User: How does this antibody Fv sit on the COR domain of Dictyostelium discoideum roco6?

Starting design: VH: QVQLVQSGAEVKKPGASVKVSCKAFGYTFTSRYIHWVRQAPGQGLEWVGWIVPKDGITRYAQKFQGRVTMTRDTSISTAYMELSRLRSDDTAVYYCARPVYEGGELGGVYWGQGTMVTVSS VL: DIQMTQSPSSVSASVGDRVTIACQASQSIKIYLNWYQQRPGKAPQLLIYKADTLQSGVPSRFSGSGSGTDFTLTINSLQPEDFATYYCQQLYSEFWTFGGGTKLEIK

Target: PELYLKLEKLIIKKRSTLVPPVLTWQSFSQMVLSNLDFHDEIHVKVATKALVPLGSISFFDEPGLDQYVFLDPQWLTGVFSSIITTKHKFIKDGVLKKSDLYQIWKPPHFIEDEGLHSLLINLLERFELMFPLDS

Predicted complex (target, then binder):
């Protein structure tokens, strides 16, 4: 309980200086293990997952989605809403081209990291906000 | 360690084309965009465009639209910038550059060593 | 496009002086700002990224500050090797833009 409060405080502190507010799971877990008295990476993951429903952090513990931790859930919400609010501008005949995503995802949501782009696309598909065409 | 190694200096006549290469070492080539930047003698730095190596998608500064083509060959981890219909004011050092993300967080930028392109009659 | 305005365009200073160079963005770029040093006849070299973070190997007399639209590079106790041109760069957007440069000349 006290350790989880310390984790939340660490997340909030890091969020204020983090650009963008995203870390790989590896970097996040190393930061936590270096700063707090957690046993190992598994203990960190359990605590992180406990904070997700509280709105302190976003993390998707599933294969293909677990590579990144979103220290600011509002930033991630902004990524999803950018698709919704500009969908009609870029979609022709129900199709959104991948090249248009690079224009839709502008600051503060633009990141030159293909791994993160792939994860965000997977999340959009999982939440049924997008469906891939055969390509 | 990350390194971007560019092709050697070129001398061209007006109207010709030049193709500069940028070979990437020390990271997964398809994981990051490659940017191209140039600097004319005695002038500031000017962005030319970027390419996404994974799928070849490009964006160019409007000034170069229609004259620049950026490509890559993922089998040899190499990006290319070709500039056509060269003019004397295209004389510049051309750099490739790659932003750094460490653990998802923005770091610095890696730069190639530069390629001098001289356009003279 | 995000415009980057650098001032002054040149400055003369003596060894040991403190020099401040300003960079202003036409819209917020948060802390997505780099500073470069370019010595005569050499390629530009990164000094500072994320507005205030020194690149490895850069002397501590260099410092950066600012966020949003207004940014400053400070050189404390100027050395002869600091005679160079300095550029700021935003990488907040996909279209990188650079300041016009500040030439630092030794009196």
């Amino acid at each position: 309980p006290e350790l989880y409060l310390k984790l939340e405080k660490l997340i909030i502190k890091k969020r204020s200086t983090l650009v963008p507010p995203v870390l790989t799971w590896q970097s996040f877990s190393q930061m936590v293990l270096s700063n707090l008295d957690f046993h190992d990476e598994i203990h960190v993951k359990v605590a992180t997952k406990a904070l997700v429903p509280l709105g302190s952090i976003s993390f998707f513990d599933e294969p293909g989605l677990d590579q990144y931790v979103f220290l600011d859930p509002q930033w991630l919400t902004g990524v999803f809403s950018s698709i919704i609010t500009t969908k009609h501008k870029f979609i022709k005949d129900g199709v959104l081209k991948k090249s248009d995503l690079y224009q839709i995802w502008k600051p503060p949501h633009f990141i030159e990291d293909e791994g993160l782009h792939s994860l965000l696309i997977n999340l959009l598909e999982r939440f049924e906000l997008m469906f891939p065409l055969d390509s | 360690q990350v390194q971007l190694v560019q092709s050697g200096a070129e001398v061209k006549k007006p109207g010709a084309s030049v193709k500069v290469s940028c070979k990437a070492f020390g990271y997964t080539f398809t994981s990051r965009y490659i940017h191209w930047v140039r600097q004319a003698p005695g002038q500031g730095l000017e962005w030319v465009g970027w390419i996404v190596p994974k799928d070849g998608i490009t964006r160019y500064a409007q000034k170069f639209q229609g004259r620049v083509t950026m490509t890559r060959d993922t089998s040899i981890s190499t990006a290319y910038m070709e500039l056509s219909r060269l003019r004397s004011d295209d004389t510049a050092v051309y750099y490739c550059a790659r932003p750094v993300y460490e653990g998802g967080e923005l770091g610095g930028v890696y730069w190639g060593q530069g390629t001098m392109v001289t356009v003279s009659s | 496009d995000i415009q980057m305005t650098q001032s002054p365009s040149s400055v003369s200073a003596s060894v040991g002086d403190r020099v401040t160079i300003a960079c202003q963005a036409s819209q917020s770029i948060k802390i997505y700002l780099n500073w470069y040093q370019q010595r005569p006849g050499k390629a530009p070299q990164l000094l500072i990224y994320k507005a205030d973070t020194l690149q490895s190997g850069v002397p501590s007399r260099f410092s950066g500050s600012g966020s949003g639209t207004d940014f400053t590079l400070t050189i404390n106790s100027l050395q002869p090797e600091d005679f160079a041109t300095y550029y700021c760069q935003q990488l907040y957007s996909e279209f990188w833009t650079f300041g016009g440069g500040t030439k630092l000349e030794i009196k």

Advisor: All structures and binding outcomes here come from computation, not experiment. Numbering is sequential along each chain.

Heavy S31, R32, Y33 and H35 meet the target's acidic E112–D113–E114 stretch, while heavy CDR2 covers target Y102. Heavy CDR3 and light CDR1 reach the loop around target V19.

User: What comes of heavy V to K at position 52 and I to V at 57?

Advisor: It scores slightly below the start. Heavy K52 forms a salt bridge with target E114, and heavy V57 preserves the isoleucine's contacts. However, heavy D55 loses its bridge to target K98, and heavy W50 leaves target Y102, possibly outweighing the gain.

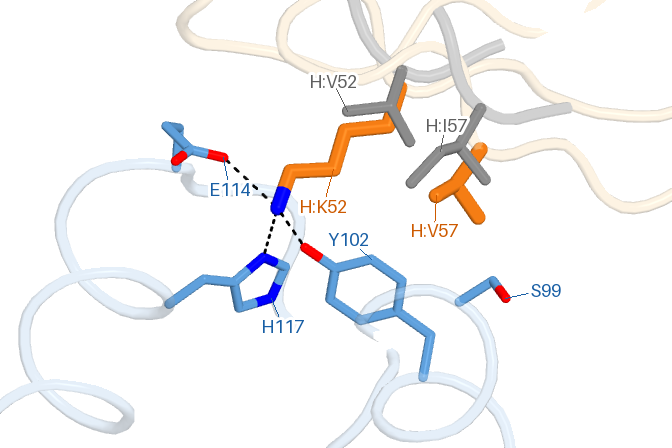
Heavy V to K at 52 and I to V at 57, old side chains gray and new orange, with target Y102 and E114 in blue. In every panel, a dashed line is a polar contact in that particular model; a bond that most other predictions lack is treated as absent in the text.

User: And heavy Y to N at position 33 with light I to N at 31?

Advisor: That is a poorer predicted binder. The tyrosine lies against target Y102, F110, E112 and H117, whereas asparagine only grazes Y102 and E112. Light 31 also lets go of target V19, so either loss could matter.

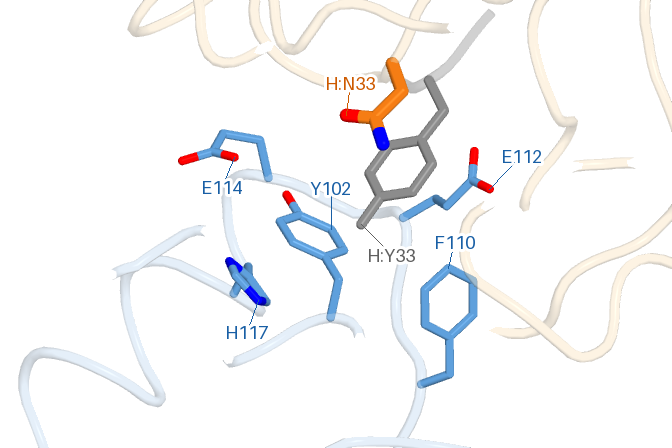
Heavy Y to N at 33, near target Y102 and E112.

User: What about heavy S to N at position 31 and Y to F at 101, plus light I to K at 31 and E to A at 94?

Advisor: It scores about level with the start. All four positions retain their contacts. Heavy 31 bonds through its backbone, and phenylalanine preserves the ring against target P20, I111 and E112, which may explain the tolerance.

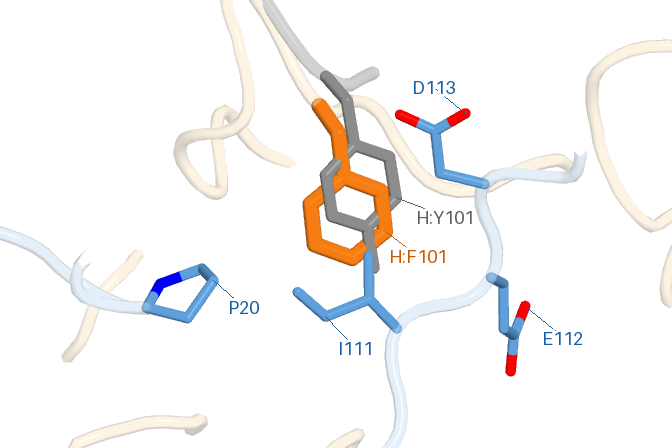
Heavy Y to F at 101, beside target P20, I111 and E112.

User: Heavy I to V at position 57 and Y to Q at 101?

Advisor: Predicted binding hardly changes. Glutamine gives up the ring's packing, but new hydrogen bonds from the heavy G103 and G104 backbones to target D113 and V19 may compensate.

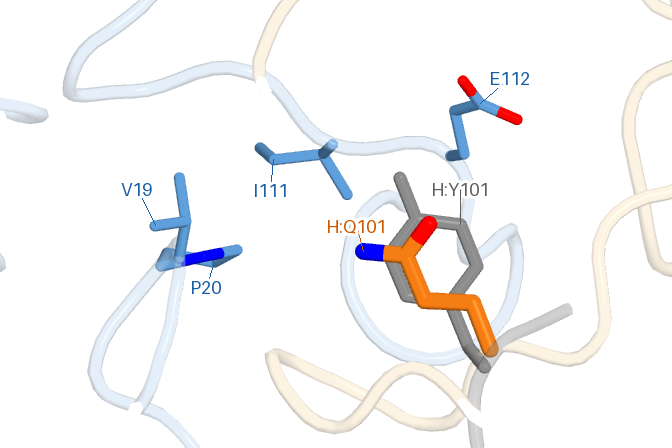
Heavy Y to Q at 101, near target P20 and E112.

User: Heavy Y to R at position 101, with light I to N at 31?

Advisor: Again, roughly a tie. Arginine replaces ring packing with a salt bridge to target E112, but heavy H35 loses its hydrogen bond to that residue, and light 31 leaves target V19.

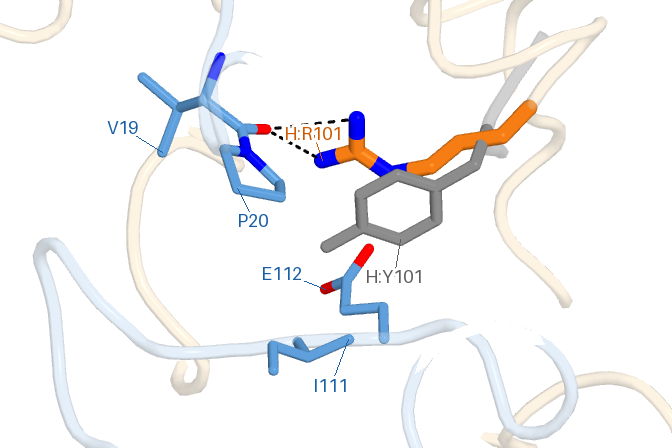
Heavy Y to R at 101, near target V19 and E112.

User: Heavy W to V at position 50 and G to L at 103?

Advisor: It scores far below the start, which remains the parent sequence. The tryptophan originally touches target Y102, and the glycine pairs its backbone with that of target T24. The variant cannot be placed reliably, so lost aromatic packing or a crowded CDR3 are only possible causes.

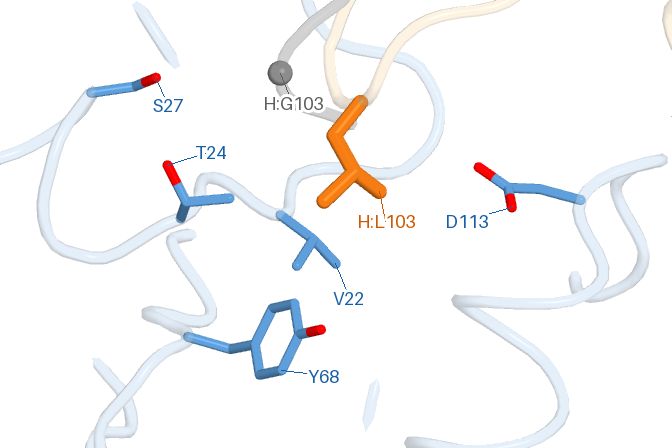
Heavy G to L at 103, with target V22, T24 and D113.

User: How about heavy Y to N at position 33 with Y to Q at 101?

Advisor: This step scores slightly above the start and becomes the parent sequence. With both rings gone, heavy N33 hydrogen-bonds to target E112 and heavy Q101 rests against it; amides plausibly suit that carboxylate. Neither substitution brings a gain in its earlier pairing, so the benefit seems to depend on context.

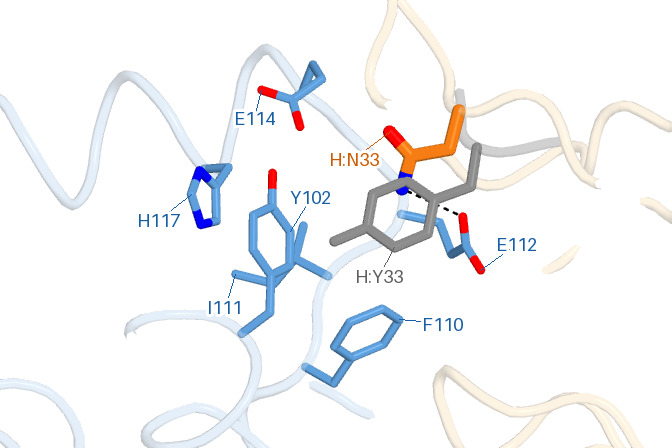
Heavy Y to N at 33, beside target F110 and E112.

User: Heavy S to R at position 31, N to W at 33, G to D at 103 and E to Y at 105?

Advisor: Together they score below the parent sequence. Arginine pairs with target D113, and tryptophan packs broadly around target E112. But heavy 105 forfeits its salt bridge to target K14, and heavy 103 and 104 lose backbone bonds to target D113 and V22. The disturbed CDR3 may cost more than the bulk adds.

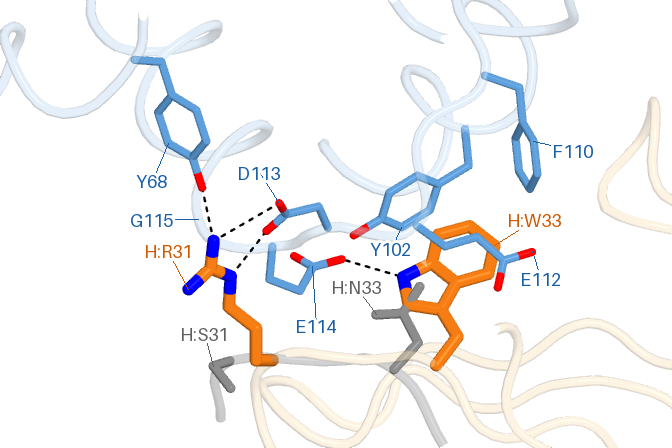
Heavy N to W at 33 and S to R at 31, with target Y102, E112 and D113.

User: Heavy V to K at position 52 with P to L at 99?

Advisor: This is a better predicted binder, and both substitutions carry forward. Lysine keeps valine's contact with target Y102 and adds a salt bridge to E114. Leucine extends proline's packing from target E112 to the hydrophobic F110. The same lysine bridge appears in the first step without a gain, so it cannot take sole credit.

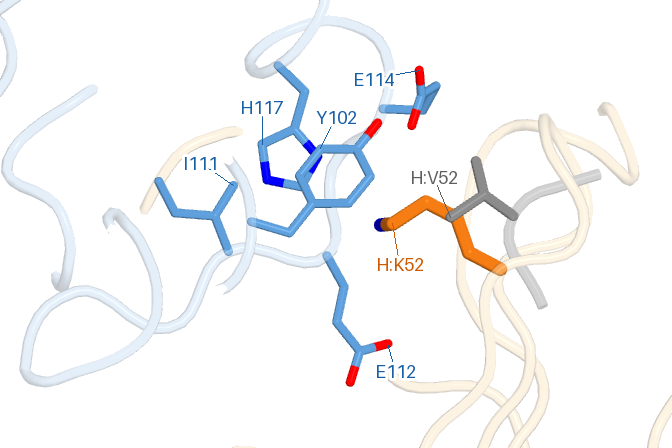
Heavy V to K at 52, near target Y102 and E114.

User: Heavy N to Y at position 33 and K to P at 52?

Advisor: The pair scores below the parent sequence. Tyrosine regains broad packing, but proline cannot form the salt bridge. The pose shifts, bringing heavy D55 near target E114, where the negative charges probably repel.

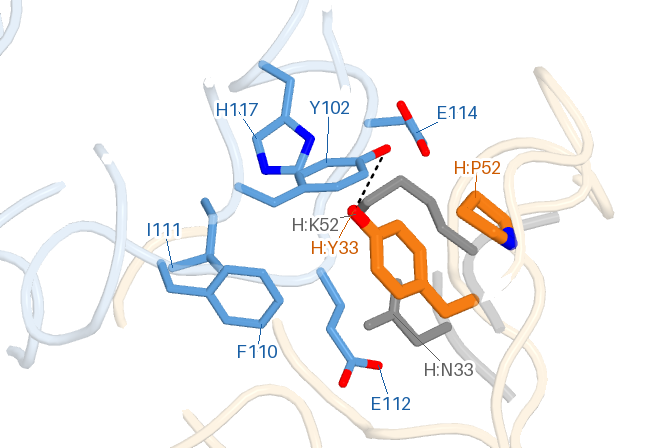
Heavy N to Y at 33 and K to P at 52, with target Y102 and E114.

User: And heavy N to Y at position 33 with K to I at 52?

Advisor: Also a poorer predicted binder. Isoleucine touches target Y102 and E114 but offers no charge, while tyrosine adds packing and hydrogen bonds. Extra contact apparently cannot replace the asparagine and lysine combination, though neither step separates their roles.

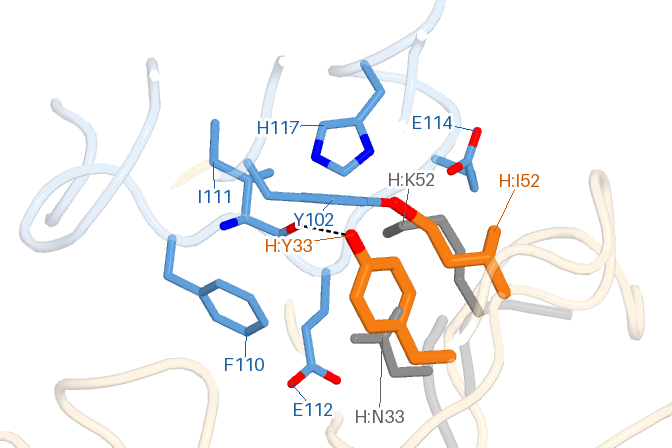
Heavy N to Y at 33 and K to I at 52, with target Y102, E112 and E114.

User: Heavy D to Y at position 55, I to V at 57 and G to Y at 107, plus light D to S at 52?

Advisor: It scores slightly above the parent sequence and replaces it. Heavy Y55 trades a hydrogen bond to target Y102 for packing along helical K98, S99 and Y102. Heavy Y107 hydrogen-bonds to target S27, where glycine has no lasting contact. Heavy 57 keeps its partners and light 52 stays off the target, making the tyrosines the likelier contributors.

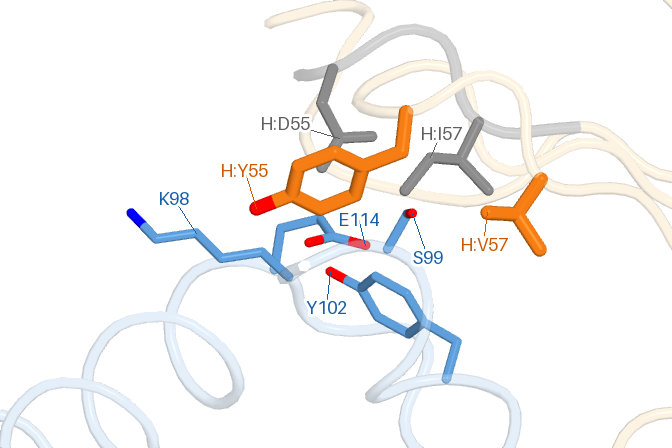
Heavy D to Y at 55 and I to V at 57, beside target K98, S99 and Y102.

User: Heavy R to Y at position 32, with light E to W at 94?

Advisor: Probably a poorer predicted binder. Heavy 32 loses its salt bridge to target D113 and merely brushes E112. Light W94, despite its size, keeps target P107 but loses F110. Either could be responsible.

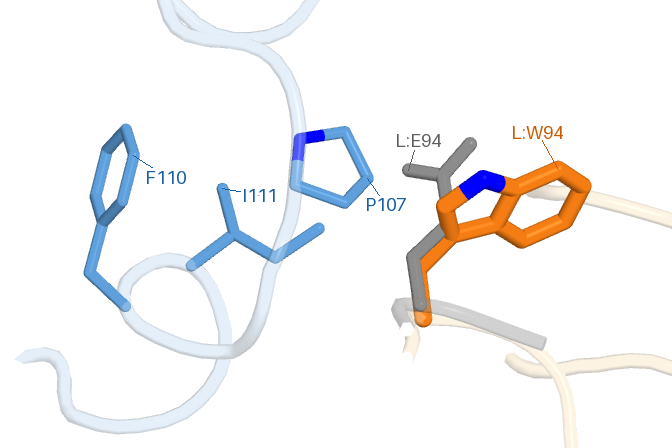
Light E to W at 94, near target P107 and F110.

User: Heavy G to V at position 104, E to D at 105 and Y to T at 107, with light E to W at 94?

Advisor: That scores far below the parent sequence. In the parent, heavy G104 bonds to the backbones of target V19 and V22, while heavy E105 and Y107 reach target K14 and S27. No trustworthy pose emerges afterward. Valine might distort the loop, and the shorter side chains might not reach.

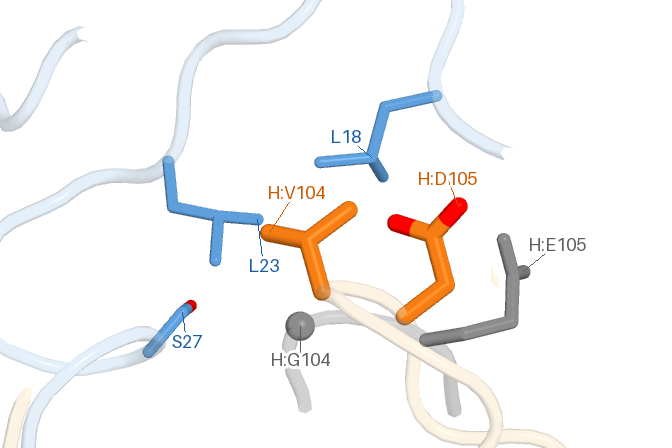
Heavy G to V at 104 and E to D at 105, the old binder overlaid on the new pose, with target L18, L23 and S27.

User: Which design comes out best overall?

Advisor: The one carrying heavy N33, K52, Y55, V57, L99, Q101 and Y107, with light S52: VH: QVQLVQSGAEVKKPGASVKVSCKAFGYTFTSRNIHWVRQAPGQGLEWVGWIKPKYGVTRYAQKFQGRVTMTRDTSISTAYMELSRLRSDDTAVYYCARLVQEGGELYGVYWGQGTMVTVSS VL: DIQMTQSPSSVSASVGDRVTIACQASQSIKIYLNWYQQRPGKAPQLLIYKASTLQSGVPSRFSGSGSGTDFTLTINSLQPEDFATYYCQQLYSEFWTFGGGTKLEIK

It is a far better predicted binder than the start, with moderate confidence in its interface.

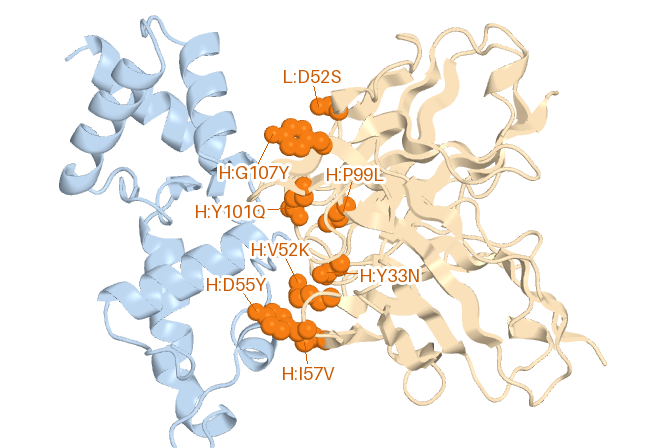
The final complex, target pale blue and binder pale orange, with substituted side chains as orange spheres.

User: What does this target want from a binder?

Advisor: The predictions favor positive charges at heavy 32 and 52 facing target D113 and E114, with polar heavy N33 and H35 beside target E112. They also favor packing from heavy Y55 and V57 around target Y102, and heavy W50 and L99 at target F110. Heavy CDR3 seems to prefer glycines at 103 and 104 for backbone bonding, and glutamate at 105 to reach target K14. Heavy 101 tolerates several chemistries.

Although the substitutions come in groups, the predictions argue against replacing those glycines, shrinking heavy W50, removing those salt bridges, or restoring a large ring at heavy 33 alongside heavy Q101.